# Shaping an antibody against a Paenibacillus N-acetyltransferase

The surface this antibody covers on a Paenibacillus N-acetyltransferase includes an arginine-bearing strand, nearby helices and the loops between them. The binder is an Fv, the paired variable domains of a heavy and a light chain. None of these binders has been made or assayed, so every structure and binding outcome is a computed prediction.

Target sequence: MNECQLTAQDTTNFDADDEWGKRKDCFTIERNTNEETMVSIPEELSKMQHRIRQAGLLDSNEVGRLFNEYRMFYNQNADIEAARQYIRERMEGHESVILVAEKPISNGFICTGLVQLYPSFSSVSMGPVWVLNDLYVHPDYRQQGIARKLLQAAKQLASERGVLRISLSTELSNKQAQALYESEGYAQDTKFMYYELNV

Starting antibody: VH: EVQLQQSGPELVKPGASVKISCKTSGYNFTDYNMYWVKQSLGKSLEWIGGNYPEYDETTYKQFFKGKATLTVDKSSSTAYMELRSLTSEDSAVYYCARDYQGRPYAMDFWGQGTSVTVSS VL: DIVMTQSQKFMSTSVGDRVSVTCKSSQNILTNVAWYQQKPGQSPKALIYSAEIRDSGVPDHFTGSGSGTDFTLTISNVQSADLAEYFCQQDFVEPSTFGGGTKLEIK

Folding the sequences together gives this model.
Amino acid sequence: MNECQLTAQDTTNFDADDEWGKRKDCFTIERNTNEETMVSIPEELSKMQHRIRQAGLLDSNEVGRLFNEYRMFYNQNADIEAARQYIRERMEGHESVILVAEKPISNGFICTGLVQLYPSFSSVSMGPVWVLNDLYVHPDYRQQGIARKLLQAAKQLASERGVLRISLSTELSNKQAQALYESEGYAQDTKFMYYELNV
Amino acid sequence: EVQLQQSGPELVKPGASVKISCKTSGYNFTDYNMYWVKQSLGKSLEWIGGNYPEYDETTYKQFFKGKATLTVDKSSSTAYMELRSLTSEDSAVYYCARDYQGRPYAMDFWGQGTSVTVSS
Amino acid sequence: DIVMTQSQKFMSTSVGDRVSVTCKSSQNILTNVAWYQQKPGQSPKALIYSAEIRDSGVPDHFTGSGSGTDFTLTISNVQSADLAEYFCQQDFVEPSTFGGGTKLEIK
């Protein structure tokens, strides 16, 4: 598994059609068996907007589950234990900032998306910056503006914490992701080339 | 019916430790987070930390690291909080409370509270 | 830590009135607010979560509203059983924090 590849490709793990506000059907915690165990959410709950908050350590198992799905979307083998451990280690080490999107259901909430930002620094500006590494919305909840809401919440939180900027990368061919980021105020960097060395 | 039954009042001397129990019934203990909250006399509520019983995962507000230890016993559906090196500032009512489906949200069921009094 | 401020410590009202308990956060927390009722001698009871969602079994004369930094719990048609202290709580960022409380007195 190439960690640089995961980092570079993670920002393309959403449906850019989310910016157009198309909606998905209701979703329950049992959605992964949805043909046989689907439980309809009461109409009042299905109209409720997604809640966005920062994930804490007690969320590590739920975030890790969604992170495992994100990795499988990128053709990685399922390994929910490794995904959960990875997320927990980042949280315990204060090495990531994770925001989650949650939708209410009749007996709780389900996590429908995440954004993970890795804290870094700008030496020239002598201050903190964030690298947006992972943005994922569960396929059943795409086209509801969730990716945009996660980006907006990340920008707001960064501003509140004195973070100077958020940076990211996306594939050259992913025009939908590029359009989303540009619509949220990201500007393409045309001054630097980026190099990698496998070790 | 969901119930959270806490252990009784504690009157202790400075420097001692206490261990408060929170025995649960009426629901699947490992499906919900357990939180602990401090309420000093005439003051607001203060979140201490929480535990996710399925994996015995814990988190603490920074001030309470080293002061409180949160544990669970899944076989008896009981959560515990140990407070150590007690001072008069630790005198309060302590609550256990569960959340909705493993999220740090509104705490829908609370224990009756355990009064801890630290006398000099 | 995010500070939650309830500027009114005490409110006095009459049965049948409409009252609003306010809560302000030190930063934007979107809709990540819960409200609790604590009657004298009792443990807190959940009323509202996610700023506006009533907990199961909570009477509909309790309504929550707000987003960003300003939040309100409205009690319409106040009843004598509403004599209590009311707390807001943010759950946007760990550690979760509570407001200082507002005591509602019924004449």

Numbering runs sequentially along each chain, without an antibody numbering scheme. Binder residues are marked heavy or light, and the binding loops are called CDRs. Each variant is built from, and compared with, the best design so far.

## The light-chain loops and the target strand

Light S50, in CDR-L2, grazes target R51 and F109. What does light S50K do?

The variant is predicted to bind more weakly, and the change is dropped. The lysine hydrogen-bonds to the backbone of target Q49, and the binder shifts. A long, positive side chain may be awkward so near target R51.

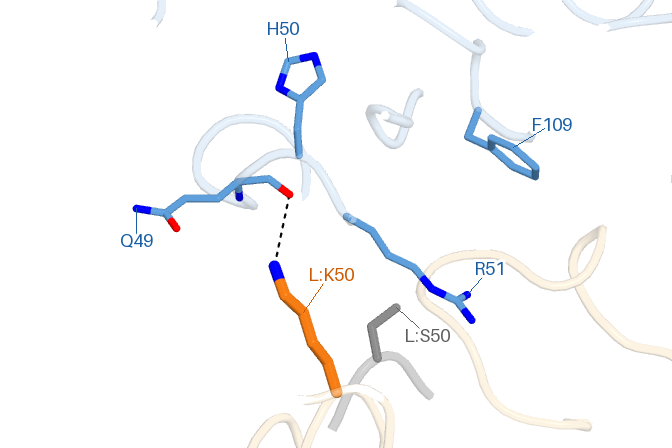
Light S50K near target Q49, R51 and F109, with the old side chain gray, the new one orange and target residues blue. Each close-up shows one of several predicted models, with close polar atoms joined by dashes; the discussion ignores those that don't recur across predictions.

Light F92, in CDR-L3, rests against target R53 and L157, while its backbone hydrogen-bonds to that of target Q54. How does light F92L fare?

The modelled interaction gets much weaker, so phenylalanine stays. No reliable binding arrangement emerges. Leucine is also hydrophobic, but probably cannot replace a flat ring lying against an arginine.

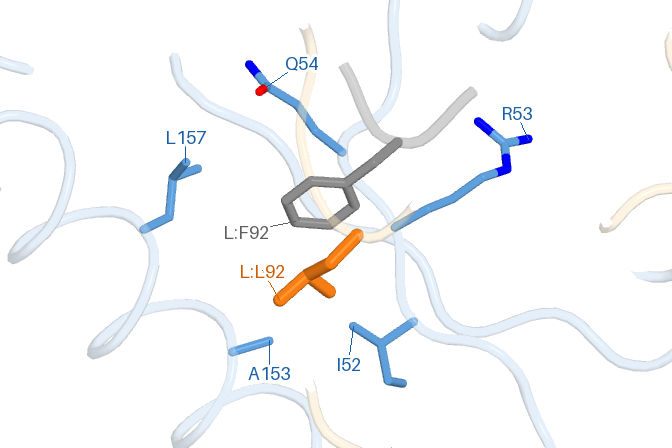
Light F92L beside target R53, Q54 and L157.

Heavy Y55 contacts target N61 and hydrogen-bonds to target R84. Light Q27 lies against target E160, and light N32 hydrogen-bonds to target R51 and the backbone of target I52. What follows from combining heavy Y55L, light Q27D and light N32L?

The set is predicted to impair binding severely and is discarded. The complex becomes too uncertain to read. The leucines lack hydrogen-bonding side chains and the aspartate may repel target E160, but this variant cannot separate those effects.

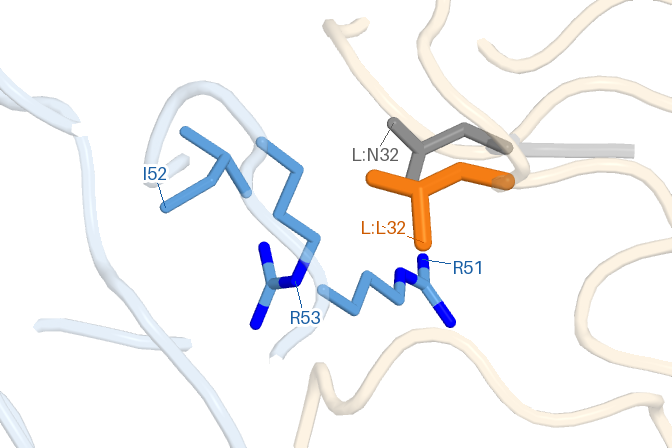
Light N32L near target R51, I52 and R53, with the variant laid onto the earlier design's pose.

## CDR-H2 and CDR-L1

Heavy T58, in CDR-H2, only brushes target L57 and L58. Does heavy T58A make a difference?

Predicted binding is about the same, and threonine is retained. The alanine has no lasting target contact. Heavy N33 gains a hydrogen bond to the backbone of target L58, while heavy Y55 loses its packing against target N61. Position 58 seems to contribute little.

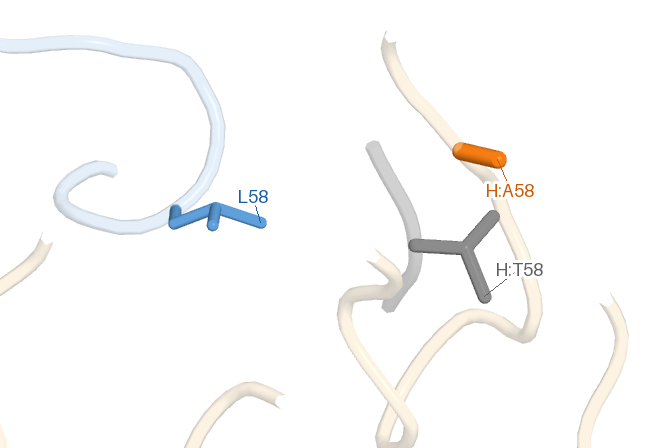
Heavy T58A beside target L58.

Its neighbour, heavy E57, lies against target R88 and forms a salt bridge with it. What happens when heavy E57D shortens the side chain?

This variant is predicted to bind more tightly and becomes the best design so far. The aspartate forms salt bridges with both target R84 and R88, and heavy Y55 now packs against target R84. The shorter acid probably places its charge where the arginines can share it.

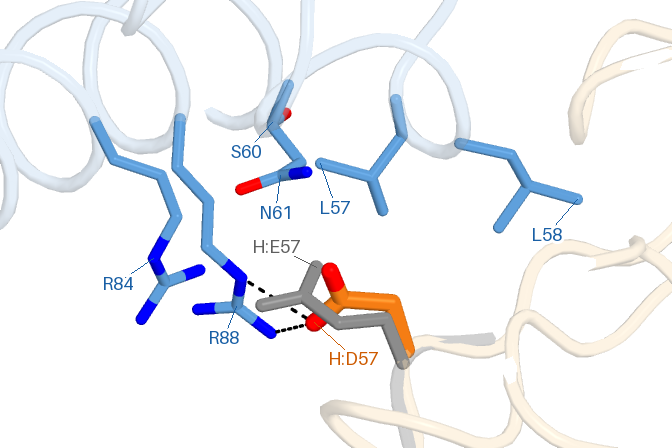
Heavy E57D near target R84 and R88.

In CDR-L1, light N32 hydrogen-bonds to target R51 and the backbone of target I52. What does light N32L do alone?

Predicted binding falls sharply, with no dependable placement on the target, and the change is rejected. Leucine is close to asparagine in size but cannot make its side-chain hydrogen bonds. This change alone could account for the earlier combined variant's result.

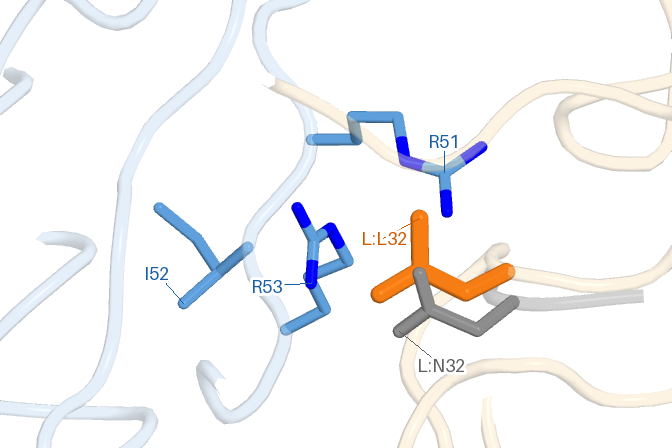
Light N32L on its own near target R51 and I52, laid onto the earlier design's pose.

How does light N32S, which puts a small hydroxyl side chain by the same target residues, compare with the asparagine?

Again the modelled interaction gets much weaker and no clear complex forms, so asparagine stays. Polarity alone appears insufficient. The site probably needs the amide's reach and its ability to donate and accept hydrogen bonds in different directions.

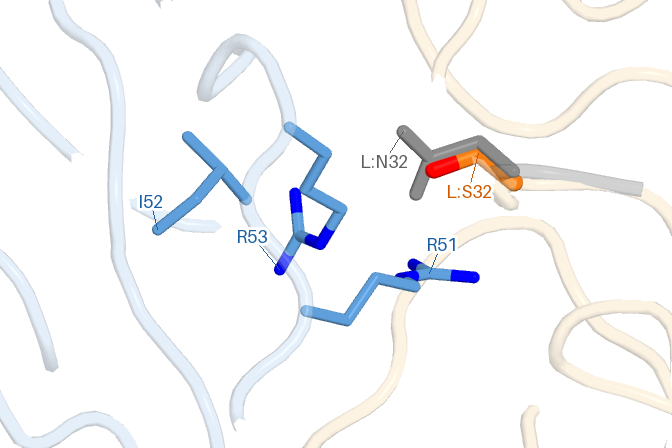
Light N32S beside target R51 and I52.

Heavy Y55 currently leans on target N61 and R84. What is the effect of heavy Y55E?

It is predicted to impair binding greatly and is not kept. With no trustworthy structure, the cause is uncertain. Although target R84 is positive, another acid beside heavy E54 and D57, and near target D59, may crowd in too much negative charge.

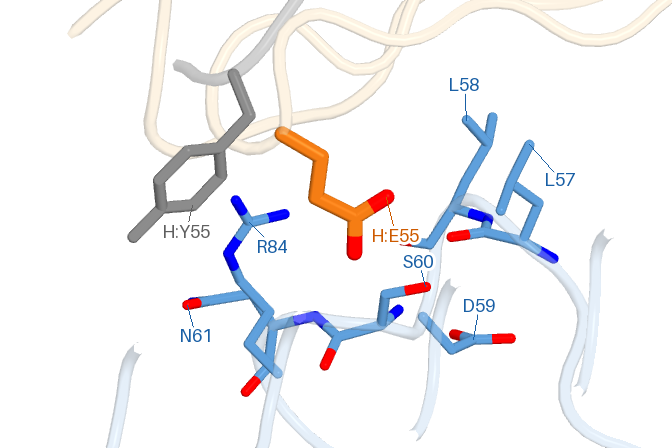
Heavy Y55E near target D59, N61 and R84, laid onto the earlier design's pose.

Light N28 packs against target Q156, while heavy Y32 and light T31 have no regular target partner. How do heavy Y32D, light N28Y and light T31Y fare together?

The variant is predicted to bind far more weakly and is set aside. It finds no convincing position on the target. The added rings could crowd CDR-L1, but no individual change can be blamed.

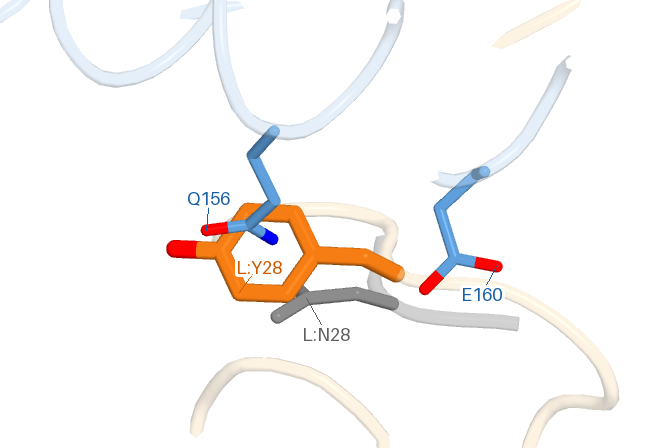
Light N28Y near target Q156 and E160, laid onto the earlier design's pose.

Heavy G50, in CDR-H2, makes only glancing contact with target L58. What does a ring do there, in heavy G50F?

The modelled interaction weakens drastically, and glycine remains. No well-defined complex results. Phenylalanine can pack well with leucine, but here there is probably no room for it.

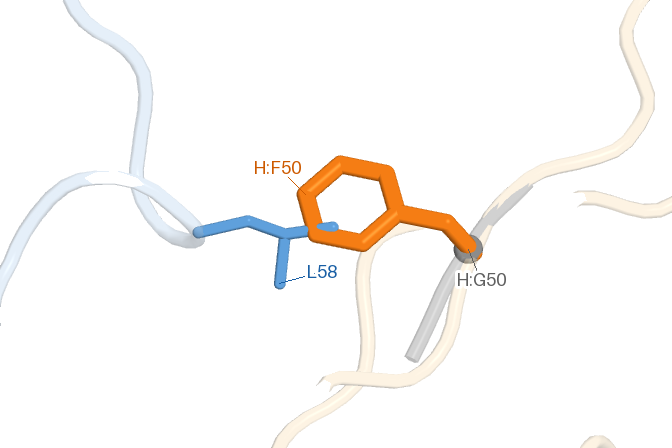
Heavy G50F beside target L58, laid onto the earlier design's pose.

Heavy Y55 still lies against target N61 and R84. What comes of heavy Y55S?

This change is predicted to improve binding and is carried forward. Serine only skims target N61 and R88, so the contacts do not explain the gain. The ring is evidently dispensable, and a small, neutral residue may ease crowding without adding glutamate's charge.

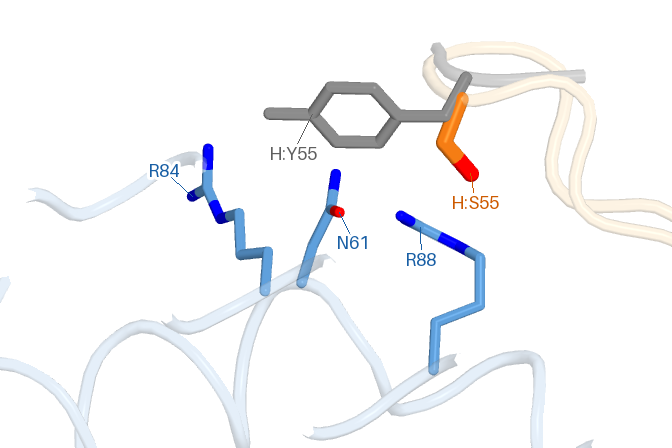
Heavy Y55S near target N61, R84 and R88.

## CDR-H3 and the surrounding loops

Heavy Y52 rests on target N61, while heavy Y100 and G102, in CDR-H3, make no steady target contact. What do heavy Y52N, Y100G and G102Y do together?

The modelled interaction gets stronger, and all three changes join the best design so far. The binder shifts, and heavy Y102 nestles among target M38, I41, L45, P104, N107 and G108. Heavy N52 packs against target L58 and hydrogen-bonds to its backbone, while heavy G100 touches nothing consistently.

Heavy P104 also gains a backbone hydrogen bond to target R51, though some packing is lost, including heavy Y35 against target L58. Covering a largely hydrophobic patch with a ring plausibly helps, but the credit belongs to the set.

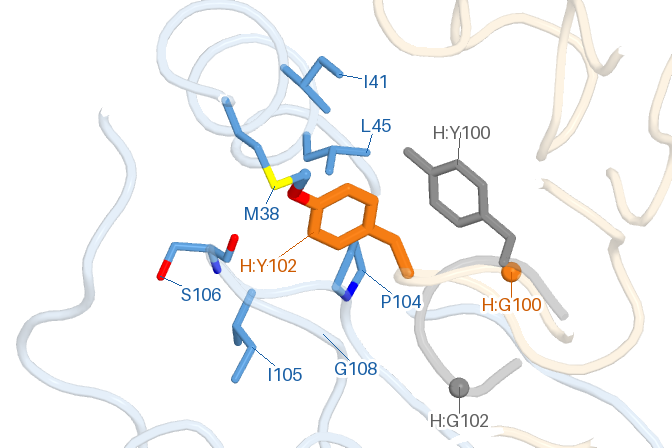
Heavy G102Y and Y100G with target M38, I41, L45 and P104, the old binder laid onto the new pose.

Heavy Y102 now occupies that patch. Heavy Q101 hydrogen-bonds to target N107, and heavy R103 contacts target M48 and the like-charged R51. What results from heavy Q101F, Y102G and R103S?

Weaker binding is predicted, so the set is dropped. In a shifted pose, heavy F101 packs against target F109 with a backbone hydrogen bond, and heavy S103 hydrogen-bonds to target R51. However, heavy G102 leaves the patch, and heavy P104 loses its hydrogen bond and some packing. These losses may outweigh the gains, though no change is isolated.

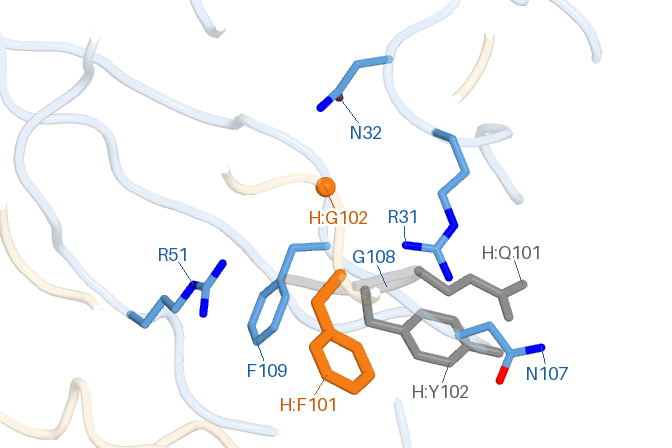
Heavy Y102G and Q101F with target R51, N107, G108 and F109, the old binder laid onto the new pose.

Heavy D31, in CDR-H1, has no lasting contact with the target. Does removing its charge with heavy D31N matter?

The modelled interaction is essentially unchanged, and aspartate stays. Asparagine finds no partner either, suggesting that this position lies outside the main interface.

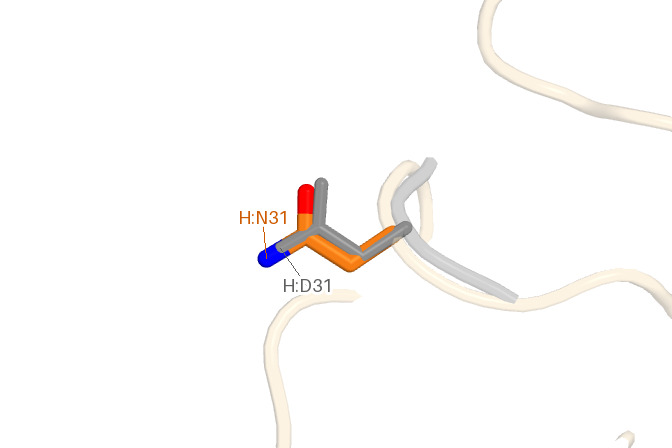
Heavy D31N, with no target residue close enough to be drawn.

What about heavy D31S, a smaller side chain at that same unengaged position?

Predicted binding again holds level, and the change is not adopted. The serine's backbone hydrogen-bonds to target R31, and heavy D57 gains a hydrogen bond to target S60. Extra contacts at the rim need not add up to an advantage.

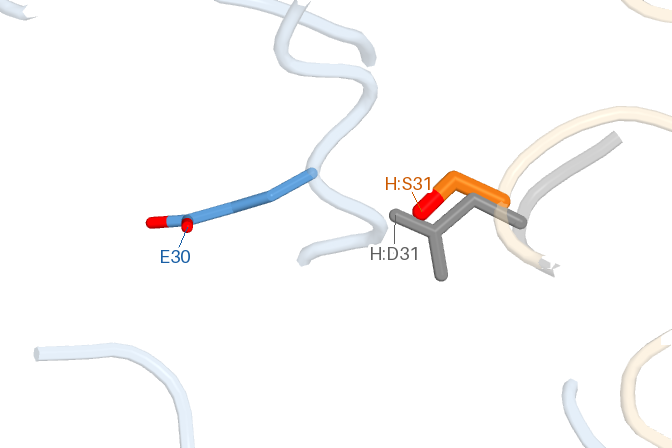
Heavy D31S near target E30.

Heavy G100 has no steady target partner, light S56 touches target I41, and light F92 lies against target R53 with its backbone bonded to target Q54. How do heavy G100D, light S56D and light F92V fare?

Together they are predicted to impair binding heavily, and none is kept. Light V92 retains those contacts, light D56 hydrogen-bonds to target N107, and heavy D100 remains unengaged. But the binder shifts, and heavy Y102 loses target L45, P104 and G108. That displacement or the missing light F92 ring may contribute, but the causes cannot be separated.

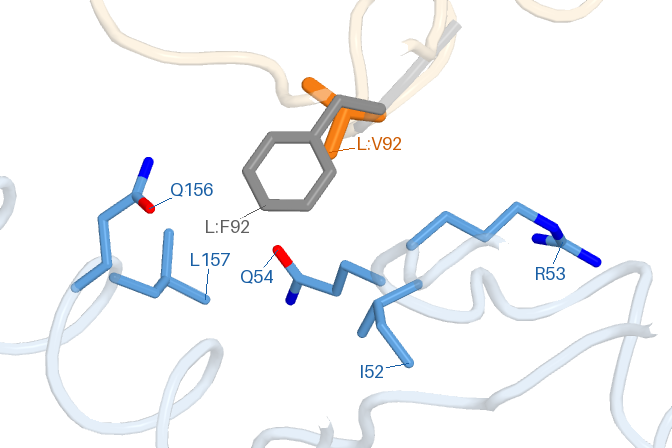
Light F92V beside target R53, Q54 and L157.

Heavy N52 packs against target L58 and hydrogen-bonds to its backbone. What does heavy N52F do?

The variant is predicted to bind more weakly, so asparagine stays. The ring contacts target L58 and N61 but cannot make the hydrogen bond. The binder shifts, and heavy Y102 loses target L45 and P104 while gaining target F109. Bulk at heavy position 52 may thus unsettle CDR-H3 as well.

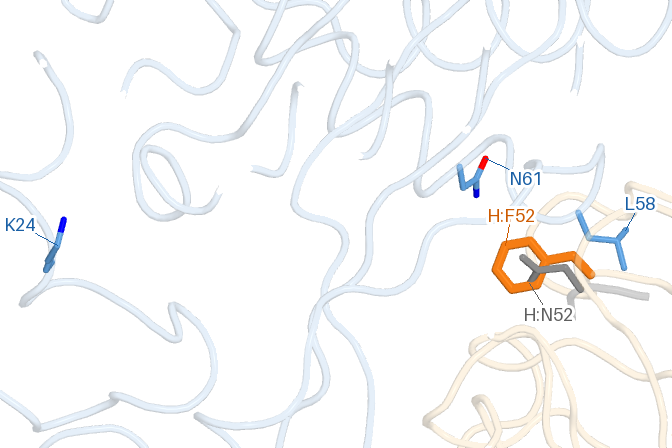
Heavy N52F near target L58 and N61.

## The interface as a whole

The best design overall carries heavy Y52N, Y55S, E57D, Y100G and G102Y, with the light chain unchanged. It is predicted to bind much more tightly than the starting antibody, and its interface is modelled with confidence.

Final antibody: VH: EVQLQQSGPELVKPGASVKISCKTSGYNFTDYNMYWVKQSLGKSLEWIGGNNPESDDTTYKQFFKGKATLTVDKSSSTAYMELRSLTSEDSAVYYCARDGQYRPYAMDFWGQGTSVTVSS VL: DIVMTQSQKFMSTSVGDRVSVTCKSSQNILTNVAWYQQKPGQSPKALIYSAEIRDSGVPDHFTGSGSGTDFTLTISNVQSADLAEYFCQQDFVEPSTFGGGTKLEIK

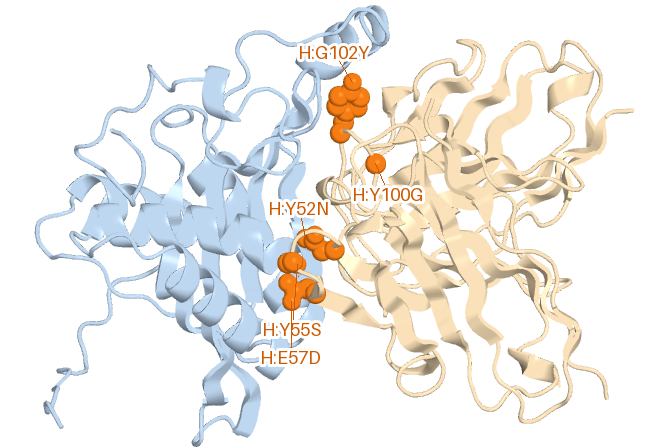
The final complex, with the target pale blue, the binder pale orange and side chains that differ from the start as orange spheres.

Along the target strand from R51 to Q54, the predictions favor an amide at light 32 and an aromatic ring at light 92, alongside the salt bridge from light D91 to target R51. Around target L58 and R88, they favor asparagine at heavy 52, a small, neutral residue at heavy 55 and a short acid at heavy 57. Tyrosine at heavy 102, with glycine at heavy 100, appears to suit the patch around target I41, L45 and P104, although that evidence comes from combined changes.

The predictions argue against bulk at heavy 50, phenylalanine at heavy 52, glutamate at heavy 55, lysine at light 50, and replacing light N32 or F92. Heavy 31 and 58 tolerate the changes tried but offer no predicted gain in binding.